The target was a bacterial toxin, or possibly one domain of it, and the binder was a nanobody (VHH). The site was a mostly helical surface, with a little strand and loop at one edge, where hydrophobic side chains lay among acidic and other polar ones.

Target sequence: MKKYVLTISEQATHDLEDIWLYIANDSPQVADKFLDFILEQCQLICSAPEIGRIRDELLPGIRSFPIKRYIVYYRVTAQSIEIIRILSGYRDIDSIF

Starting nanobody: QVQLQESGGGLVQPGGSLRLSCAASGFTFSSANMYWVRQAPEKGLEWVSVITKDGNNKYYADSVKGRFTVSRDNAKNTLYLQMNSLKPEDAAQYYCAKGIPFYDYLKFAVRGQGTQVTVSS

Folding the sequences together gives this model.
């Protein structure tokens, strides 16, 4: 069974900050729990990288996985899952990639 | 290398005030949201405050609202926490952090050595 190391890009780190700040405006406790949930789902992706939808039209090798109203975009490498972005599902993403 | 150095901690009586400072180097300070967190003995890390990169938005944990004020001086690469009306439960090691300083999120955050705040009853 292959285990992948989770890595989070600098851009995705900023995306996580934006998500936390957006939710924390109403409740920091809810924001903490949601980031916990996002990172737990990222670990699930590391256990089963194929669960994300192939999104080669955005960037070769990229996959997407929905988490509530957000979408995690990631790439599978030889030893790691690289989280590229975590964006609102309402956002126009064509210009981002 | 990102470096953060907290200062301004000390011993204070209940109801007293302290002003913490965090000197930052090794990154573009004005492009980073900055956080204050604290850790009491045998307790987990607790978020205290955040200020956005431009200083326009500030958020506080419920336990410190109305008593603490976060601010930043982007020209001096310095983050501040004004702590008023201090209570014994505020005693902790205080850290400034770049990024999101919660749980396993520490790999996305850099924090300093911290500064100790002690409130004697």
């Amino acid at each position: 069974m292959k285990k992948y190391v989770l890595t989070i890009s600098e851009q995705a780190t900023h995306d996580l900050e934006d998500i936390w700040l957006y939710i924390a405006n109403d409740s920091p406790q809810v924001a903490d729990k949601f980031l916990d949930f996002i990172l737990e789902q990222c670990q699930l992706i590391c256990s089963a990288p194929e669960i994300g939808r192939i999104r080669d039209e955005l960037l070769p090798g990229i996959r997407s996985f929905p988490i509530k109203r957000y979408i995690v975009y990631y790439r599978v490498t030889a030893q790691s899952i690289e989280i590229i972005r975590i964006l609102s599902g309402y956002r126009d993403i064509d210009s981002i990639f | 290398q990102v470096q953060l150095q907290e200062s301004g901690g000390g011993l204070v009586q209940p109801g007293g005030s302290l002003r913490l400072s965090c000197a930052a180097s090794g990154f573009t300070f004005s492009s980073a949201n900055m956080y204050w967190v604290r850790q009491a003995p045998e307790k987990g890390l607790e978020w205290v405050s955040v200020i956005t990169k431009d200083g326009n938005n500030k958020y506080y944990a419920d336990s410190v609202k109305g008593r603490f004020t976060v601010s930043r001086d982007n020209a001096k690469n310095t983050l501040y926490l004004q702590m008023n009306s201090l209570k014994p439960e505020d005693a902790a090691q205080y850290y400034c952090a770049k990024g999101i300083p919660f749980y396993d999120y520490l790999k996305f955050a850099v924090r300093g050595q911290g500064t100790q705040v002690t409130v004697s009853s």

Residues are numbered sequentially along each chain, not by an antibody scheme. All structures and effects on binding came from a prediction model, so they are presumably reasonable guesses, but none was measured. Each mutant was made from and compared with the parent, meaning the best design up to that point. The first parent was the starting nanobody, which the model could not place on the toxin with confidence.

G99N, in CDR3, left the nanobody about as likely to bind, by the model. Neither glycine nor the small amide of asparagine gave a dependable pose, so there were no contacts to compare. The substitution was not kept.

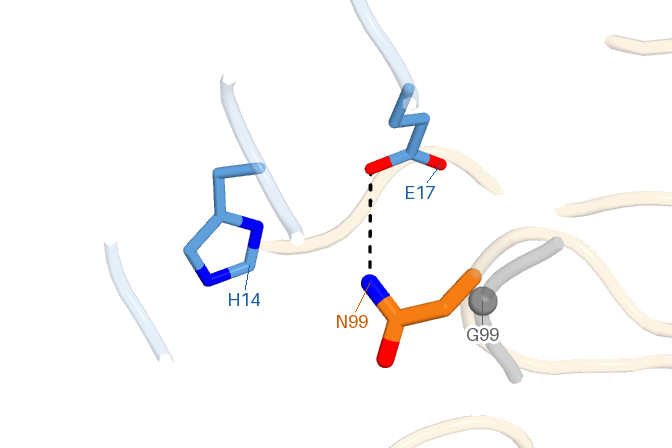
G99N near toxin H14 and E17, with the old side chain in gray, the new one in orange and target residues in blue. Dashes in these pictures mark polar contacts in a single prediction; the description keeps to bonds found in a majority of the models.

Y59L, in CDR2, was favored by the calculation. The nanobody now took up a defined position, with L59 resting against toxin A24 and N25. Alanine leaves the surface of a helix open to close approach, and a compact, branched leucine probably fitted there better than the longer tyrosine ring. This mutant became the parent.

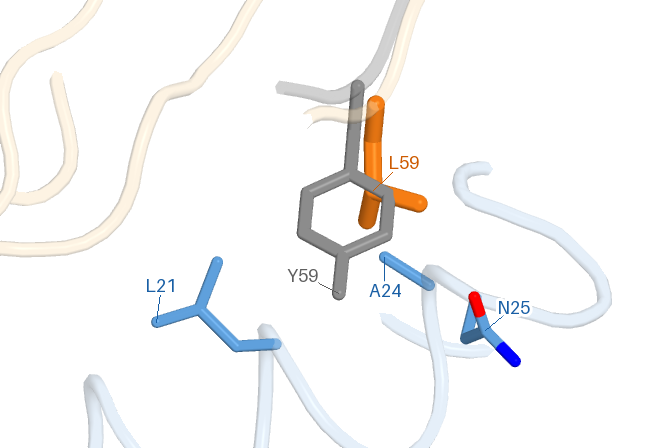
Y59L beside toxin L21, A24 and N25.

Y105V, in CDR3, made no appreciable difference to the calculation. The tyrosine had leaned on toxin L39, and the valine touched L6 and I8 as well as L39. This hydrophobic patch apparently accepted either side chain, and reaching more of it brought no predicted gain. The parent kept Y105.

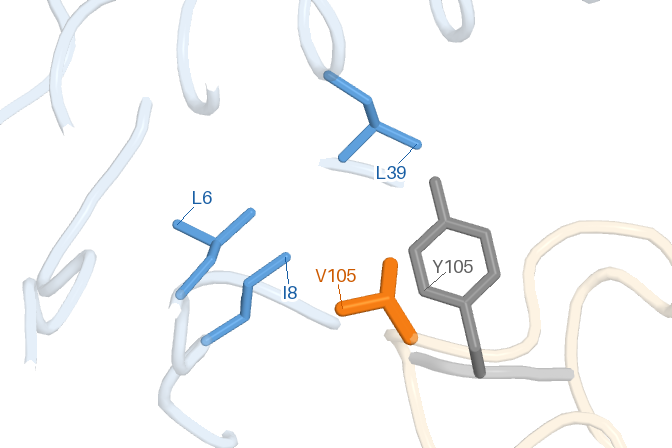
Y105V with toxin L6, I8 and L39.

L59D was strongly disfavored by the calculation. The leucine's contact with toxin A24 and N25 was lost along with any reliable pose. A carboxylate is costly to remove from water, and it probably suited neither this uncharged spot nor the acidic face around it.

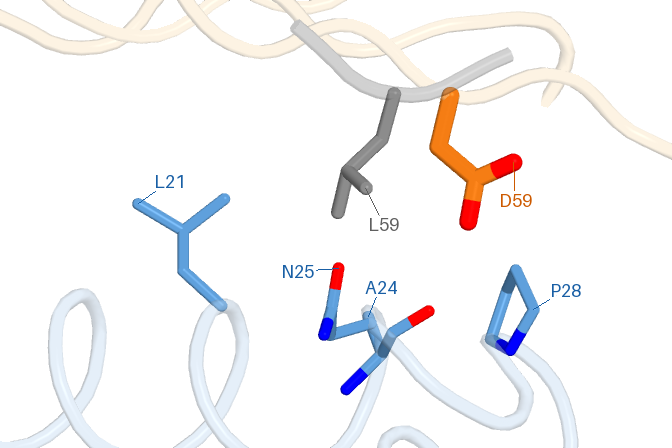
L59D with toxin L21, A24, N25 and P28.

L59N+Y103I, changing CDR2 and CDR3 together, was less likely to bind, by the model. In the parent, L59 covered toxin A24 and N25, while Y103 lay against toxin L35 and L39 and hydrogen-bonded to the D36 side chain and the backbone of D32 and D36. The mutant could not be placed with confidence. Asparagine is more polar than leucine, and the isoleucine side chain cannot form hydrogen bonds, so either substitution could have been responsible.

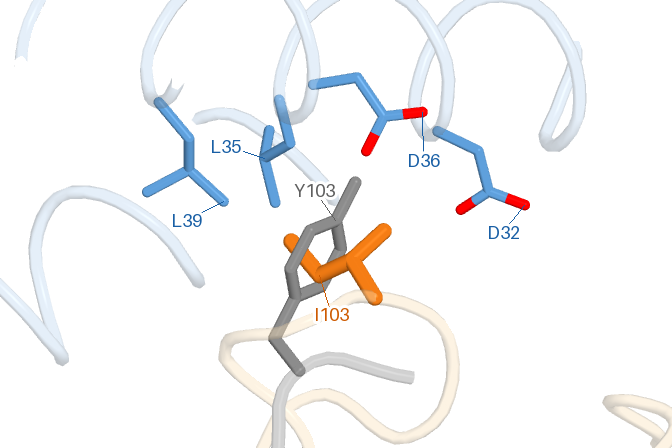
Y103I, with the mutant laid onto the parent's pose, near toxin D32, L35, D36 and L39.

The calculation disfavored L59M+G99H. The parent's L59 had met toxin A24 and N25 and its G99 had just grazed toxin E17, whereas the mutant had no settled position. Methionine is hydrophobic but more flexible than leucine, and histidine adds a ring where there may have been little room. Their effects could not be separated.

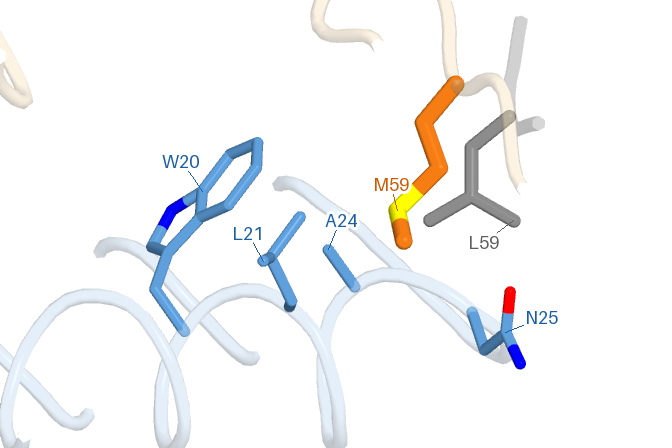
L59M with toxin W20, L21, A24 and N25.

L59G made binding less likely, by the model. With no side chain left to meet toxin A24 and N25, the pose again became uncertain. This suggested that the earlier gain from Y59L involved the leucine's own packing as well as the removal of a bulky tyrosine.

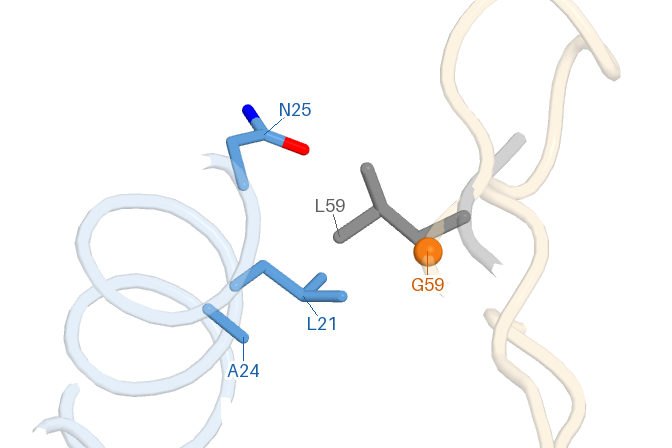
L59G opposite toxin L21, A24 and N25.

F102W+K107Q, both in CDR3, was favored by the calculation. F102 had packed against toxin W20 and D32. The tryptophan stayed against W20 and hydrogen-bonded to D32, which its ring NH allows and a phenyl ring does not. K107 had made no lasting contact, and Q107 only brushed toxin I8. Elsewhere, nanobody F108 settled against toxin S9 and E10, while nanobody Y103 lost its bond to the backbone of toxin D36. The tryptophan's hydrogen bond was a plausible source of the gain, but neither substitution was tested alone. Both were carried forward.

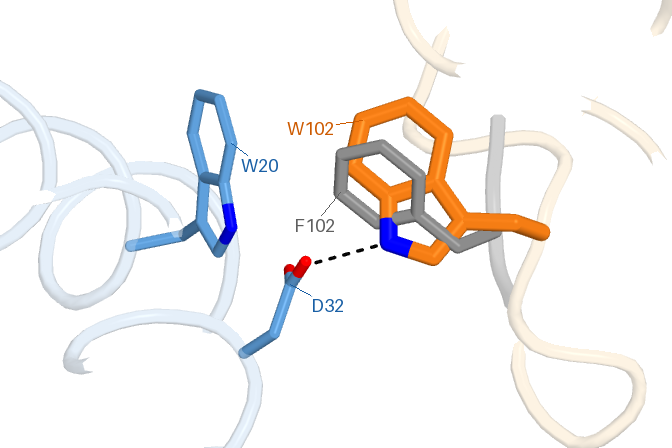
F102W beside toxin W20 and D32.

G99D left the nanobody much less likely to bind, by the model. The glycine had sat just within reach of toxin E17, and with aspartate no trustworthy pose remained. Repulsion between the carboxylates, perhaps with crowding, was a reasonable explanation. The neutral result for G99N said little here, since its parent had no defined pose to lose.

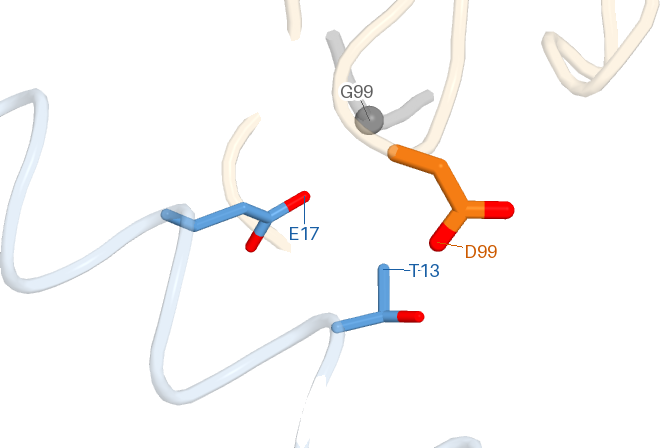
G99D near toxin T13 and E17.

Y103F was disfavored by the calculation. The tyrosine had hydrogen-bonded to toxin D36 and the backbone of D32 while lying against L35 and L39. Phenylalanine packed against toxin D32 and L35 but made no hydrogen bond. Because the side chains differ only by a hydroxyl, this pointed fairly directly to the value of polar contacts at this position.

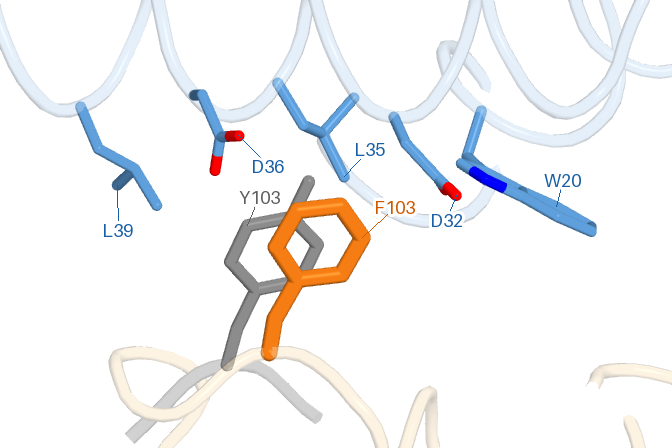
Y103F among toxin W20, D32, L35, D36 and L39.

By the model, the CDR3 mutant Y103V+L106G was less likely to bind. Valine lacked the tyrosine's hydrogen bonds and scarcely reached toxin L35 and L39, and glycine gave up the leucine's contact with toxin I8 and T13. Both substitutions took material out of the interface, and the share due to each was unknown.

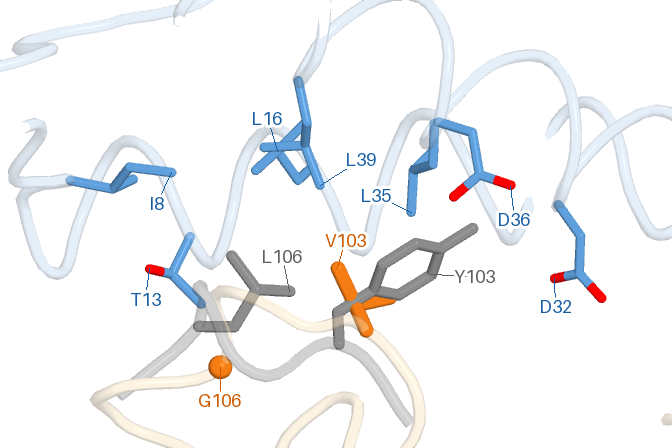
Y103V+L106G with toxin I8, T13, L16, D32, L35, D36 and L39.

The calculation disfavored L106R. Unlike the leucine, which lay on toxin I8 and T13, the arginine found no stable partner, and the nanobody shifted. Its W102 left toxin W20 and D32 for L39, and its Y103 lost the bond to the backbone of toxin D32. The leucine may have helped to hold CDR3 in register in a way that a long, charged side chain could not.

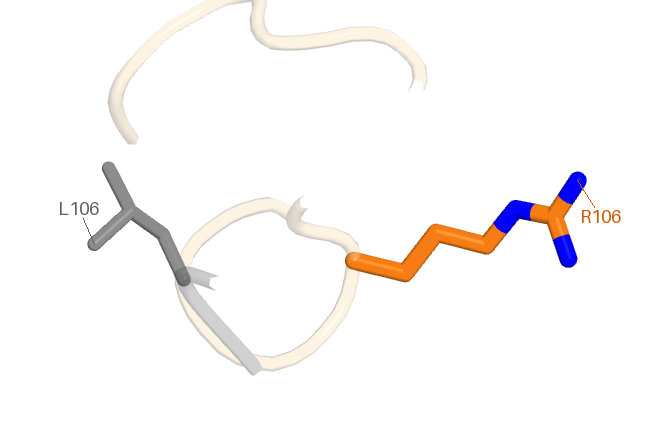
L106R, with the parent laid onto the new pose and no toxin residue close enough to be drawn.

L59P lowered the modelled likelihood of binding. Proline still rested on toxin A24 and N25, and the nanobody even gained packing from T52 to toxin L21 and a hydrogen bond from N57 to toxin N25. The contacts did not explain the result. Proline's restricted backbone may have been a poor fit for this part of CDR2.

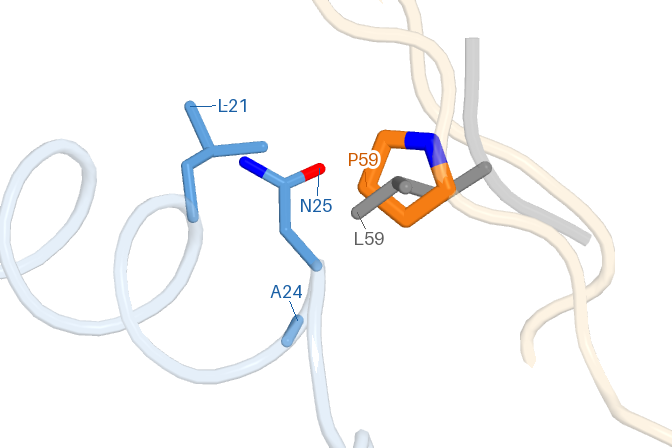
L59P beside toxin L21, A24 and N25.

W102F+Y103N was heavily disfavored by the calculation. The restored phenylalanine touched toxin W20 and D32 without the tryptophan's hydrogen bond. Asparagine made only glancing contact with toxin D36 and L39, replacing neither the packing nor the bonds of the tyrosine, and nanobody F108 came off toxin S9. Asparagine was probably too short to use its polar group here, although both substitutions may have contributed.

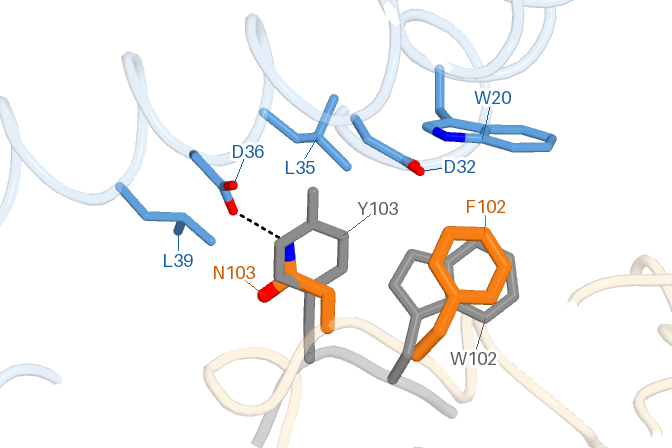
W102F+Y103N with toxin W20, D32, L35, D36 and L39.

N33L, in CDR1, made the nanobody far less likely to bind, by the model. The asparagine had hydrogen-bonded to toxin E17, and the mutant had no convincing placement. Leucine is similar in size but its side chain has no donor, so it would presumably have left the glutamate partly buried and short of a partner.

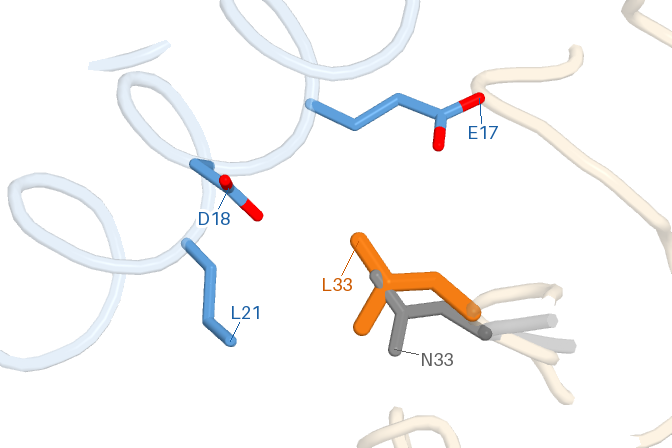
N33L near toxin E17, D18 and L21.

W102S was disfavored by the calculation. The tryptophan's packing against toxin W20 and bond to D32 gave way to faint contact with D32 and D36. The pose moved, so that nanobody Y103 lost its hold on toxin D32, L35 and D36, and nanobody D104 came close to the like charge of toxin D36. Serine can donate a hydrogen bond, but the position seemed to need the reach and surface of a large ring.

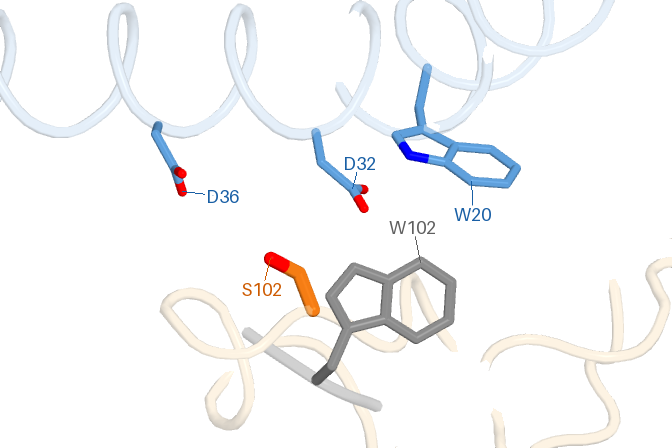
W102S with toxin W20, D32 and D36.

I100M+Y103K, both in CDR3, was more likely to bind, by the model. Methionine kept the isoleucine's contacts with toxin E17 and W20 and extended to L35. Lysine gave up the tyrosine's packing against toxin L35 and L39, but it kept a hydrogen bond to the D32 backbone, lay along that residue and formed salt bridges with D32 and D36. Nanobody Y105 also gained hydrogen bonds to the side chain and backbone of toxin D36. The substitutions may have been complementary, with lysine pairing with the acids while methionine covered the leucine it had left. Neither was tested alone, and both passed into the new parent.

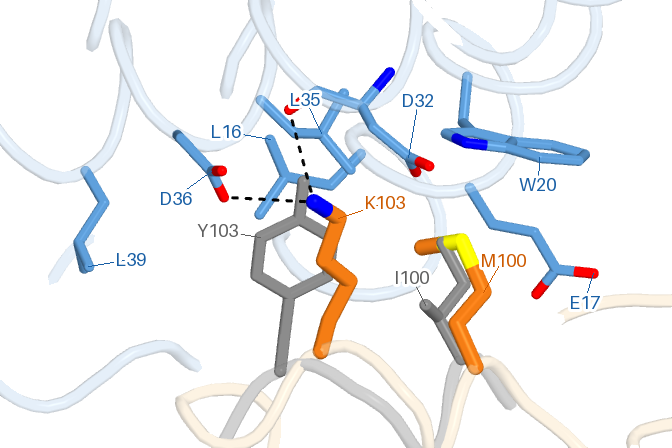
I100M+Y103K among toxin L16, E17, W20, D32, L35, D36 and L39.

The calculation favored D104P, in CDR3. Neither aspartate nor proline made a consistent contact with the toxin, so direct interactions did not account for this. Proline may have stiffened the loop in a suitable shape, or it may have helped simply to remove a negative charge near an acidic surface. The substitution was kept.

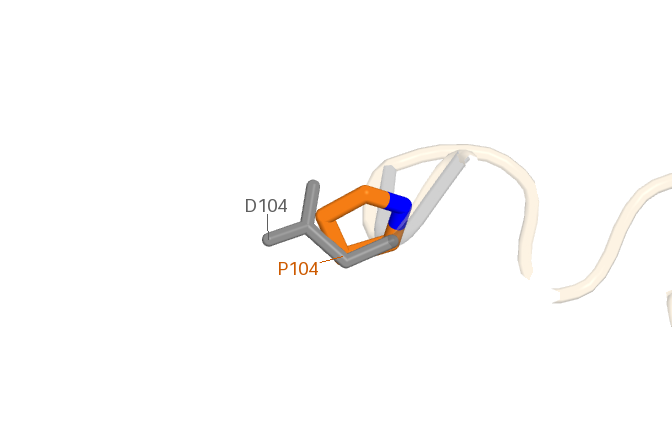
D104P, with no toxin residue near enough to be drawn.

K98E+W102L, both in CDR3, was much less likely to bind, by the model. Nanobody position 98 had no regular contact with the toxin before or after. Leucine lost the tryptophan's contacts with toxin W20 and D32, and nanobody K103 lost its salt bridge to toxin D32, although nanobody F108 gained contact with toxin T13. The loss of the ring echoed W102S, but the charge reversal could also have disturbed the loop or been repelled by the toxin's acids. The parent was retained.

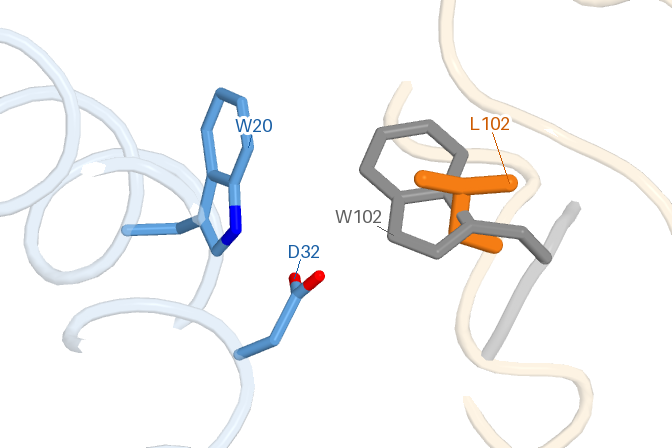
W102L beside toxin W20 and D32.

The best design overall was Y59L+I100M+F102W+Y103K+D104P+K107Q. By the model, it was far more likely to bind than the starting nanobody, and its interface was predicted with confidence.

Final nanobody: QVQLQESGGGLVQPGGSLRLSCAASGFTFSSANMYWVRQAPEKGLEWVSVITKDGNNKLYADSVKGRFTVSRDNAKNTLYLQMNSLKPEDAAQYYCAKGMPWKPYLQFAVRGQGTQVTVSS

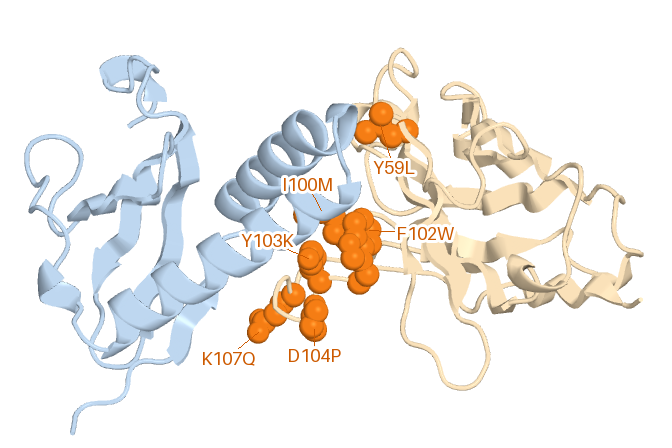
The whole final complex, with the toxin in pale blue, the nanobody in pale orange and the side chains that differ from the start as orange spheres.

Taken together, the predictions favored a binder that covered the toxin's exposed hydrophobic residues and supplied hydrogen-bond donors or positive charge to the acids beside them. Toxin W20 was surrounded by nanobody Y35, W47, M100 and W102, and toxin E17 was hydrogen-bonded by nanobody N33 and Y35. Toxin D32 and D36 were served by nanobody W102, K103 and Y105. At the edges, nanobody V50 and L59 covered toxin L21, A24 and N25, and nanobody F108 lay on toxin S9 and E10. The roles of nanobody Y35, W47, V50 and F108 rested on the modelled structure alone, since they were never varied.

On the nanobody, the calculation preferred leucine at 59, a polar donor such as asparagine at 33, and a large aromatic ring with a donor at 102. Position 103 did best with a side chain long and polar enough to bond to the toxin's aspartates, especially lysine accompanied by methionine at 100. Proline was preferred to aspartate at 104 and leucine to arginine at 106, while 105 accepted tyrosine or valine when tested in an earlier parent.

The predictions argued against aspartate at nanobody positions 59 and 99, a hydrophobic replacement for N33, a small side chain at 102, and a short or purely nonpolar one at 103. Even on this acidic surface, added positive charge appeared in a favored design only where it reached a carboxylate.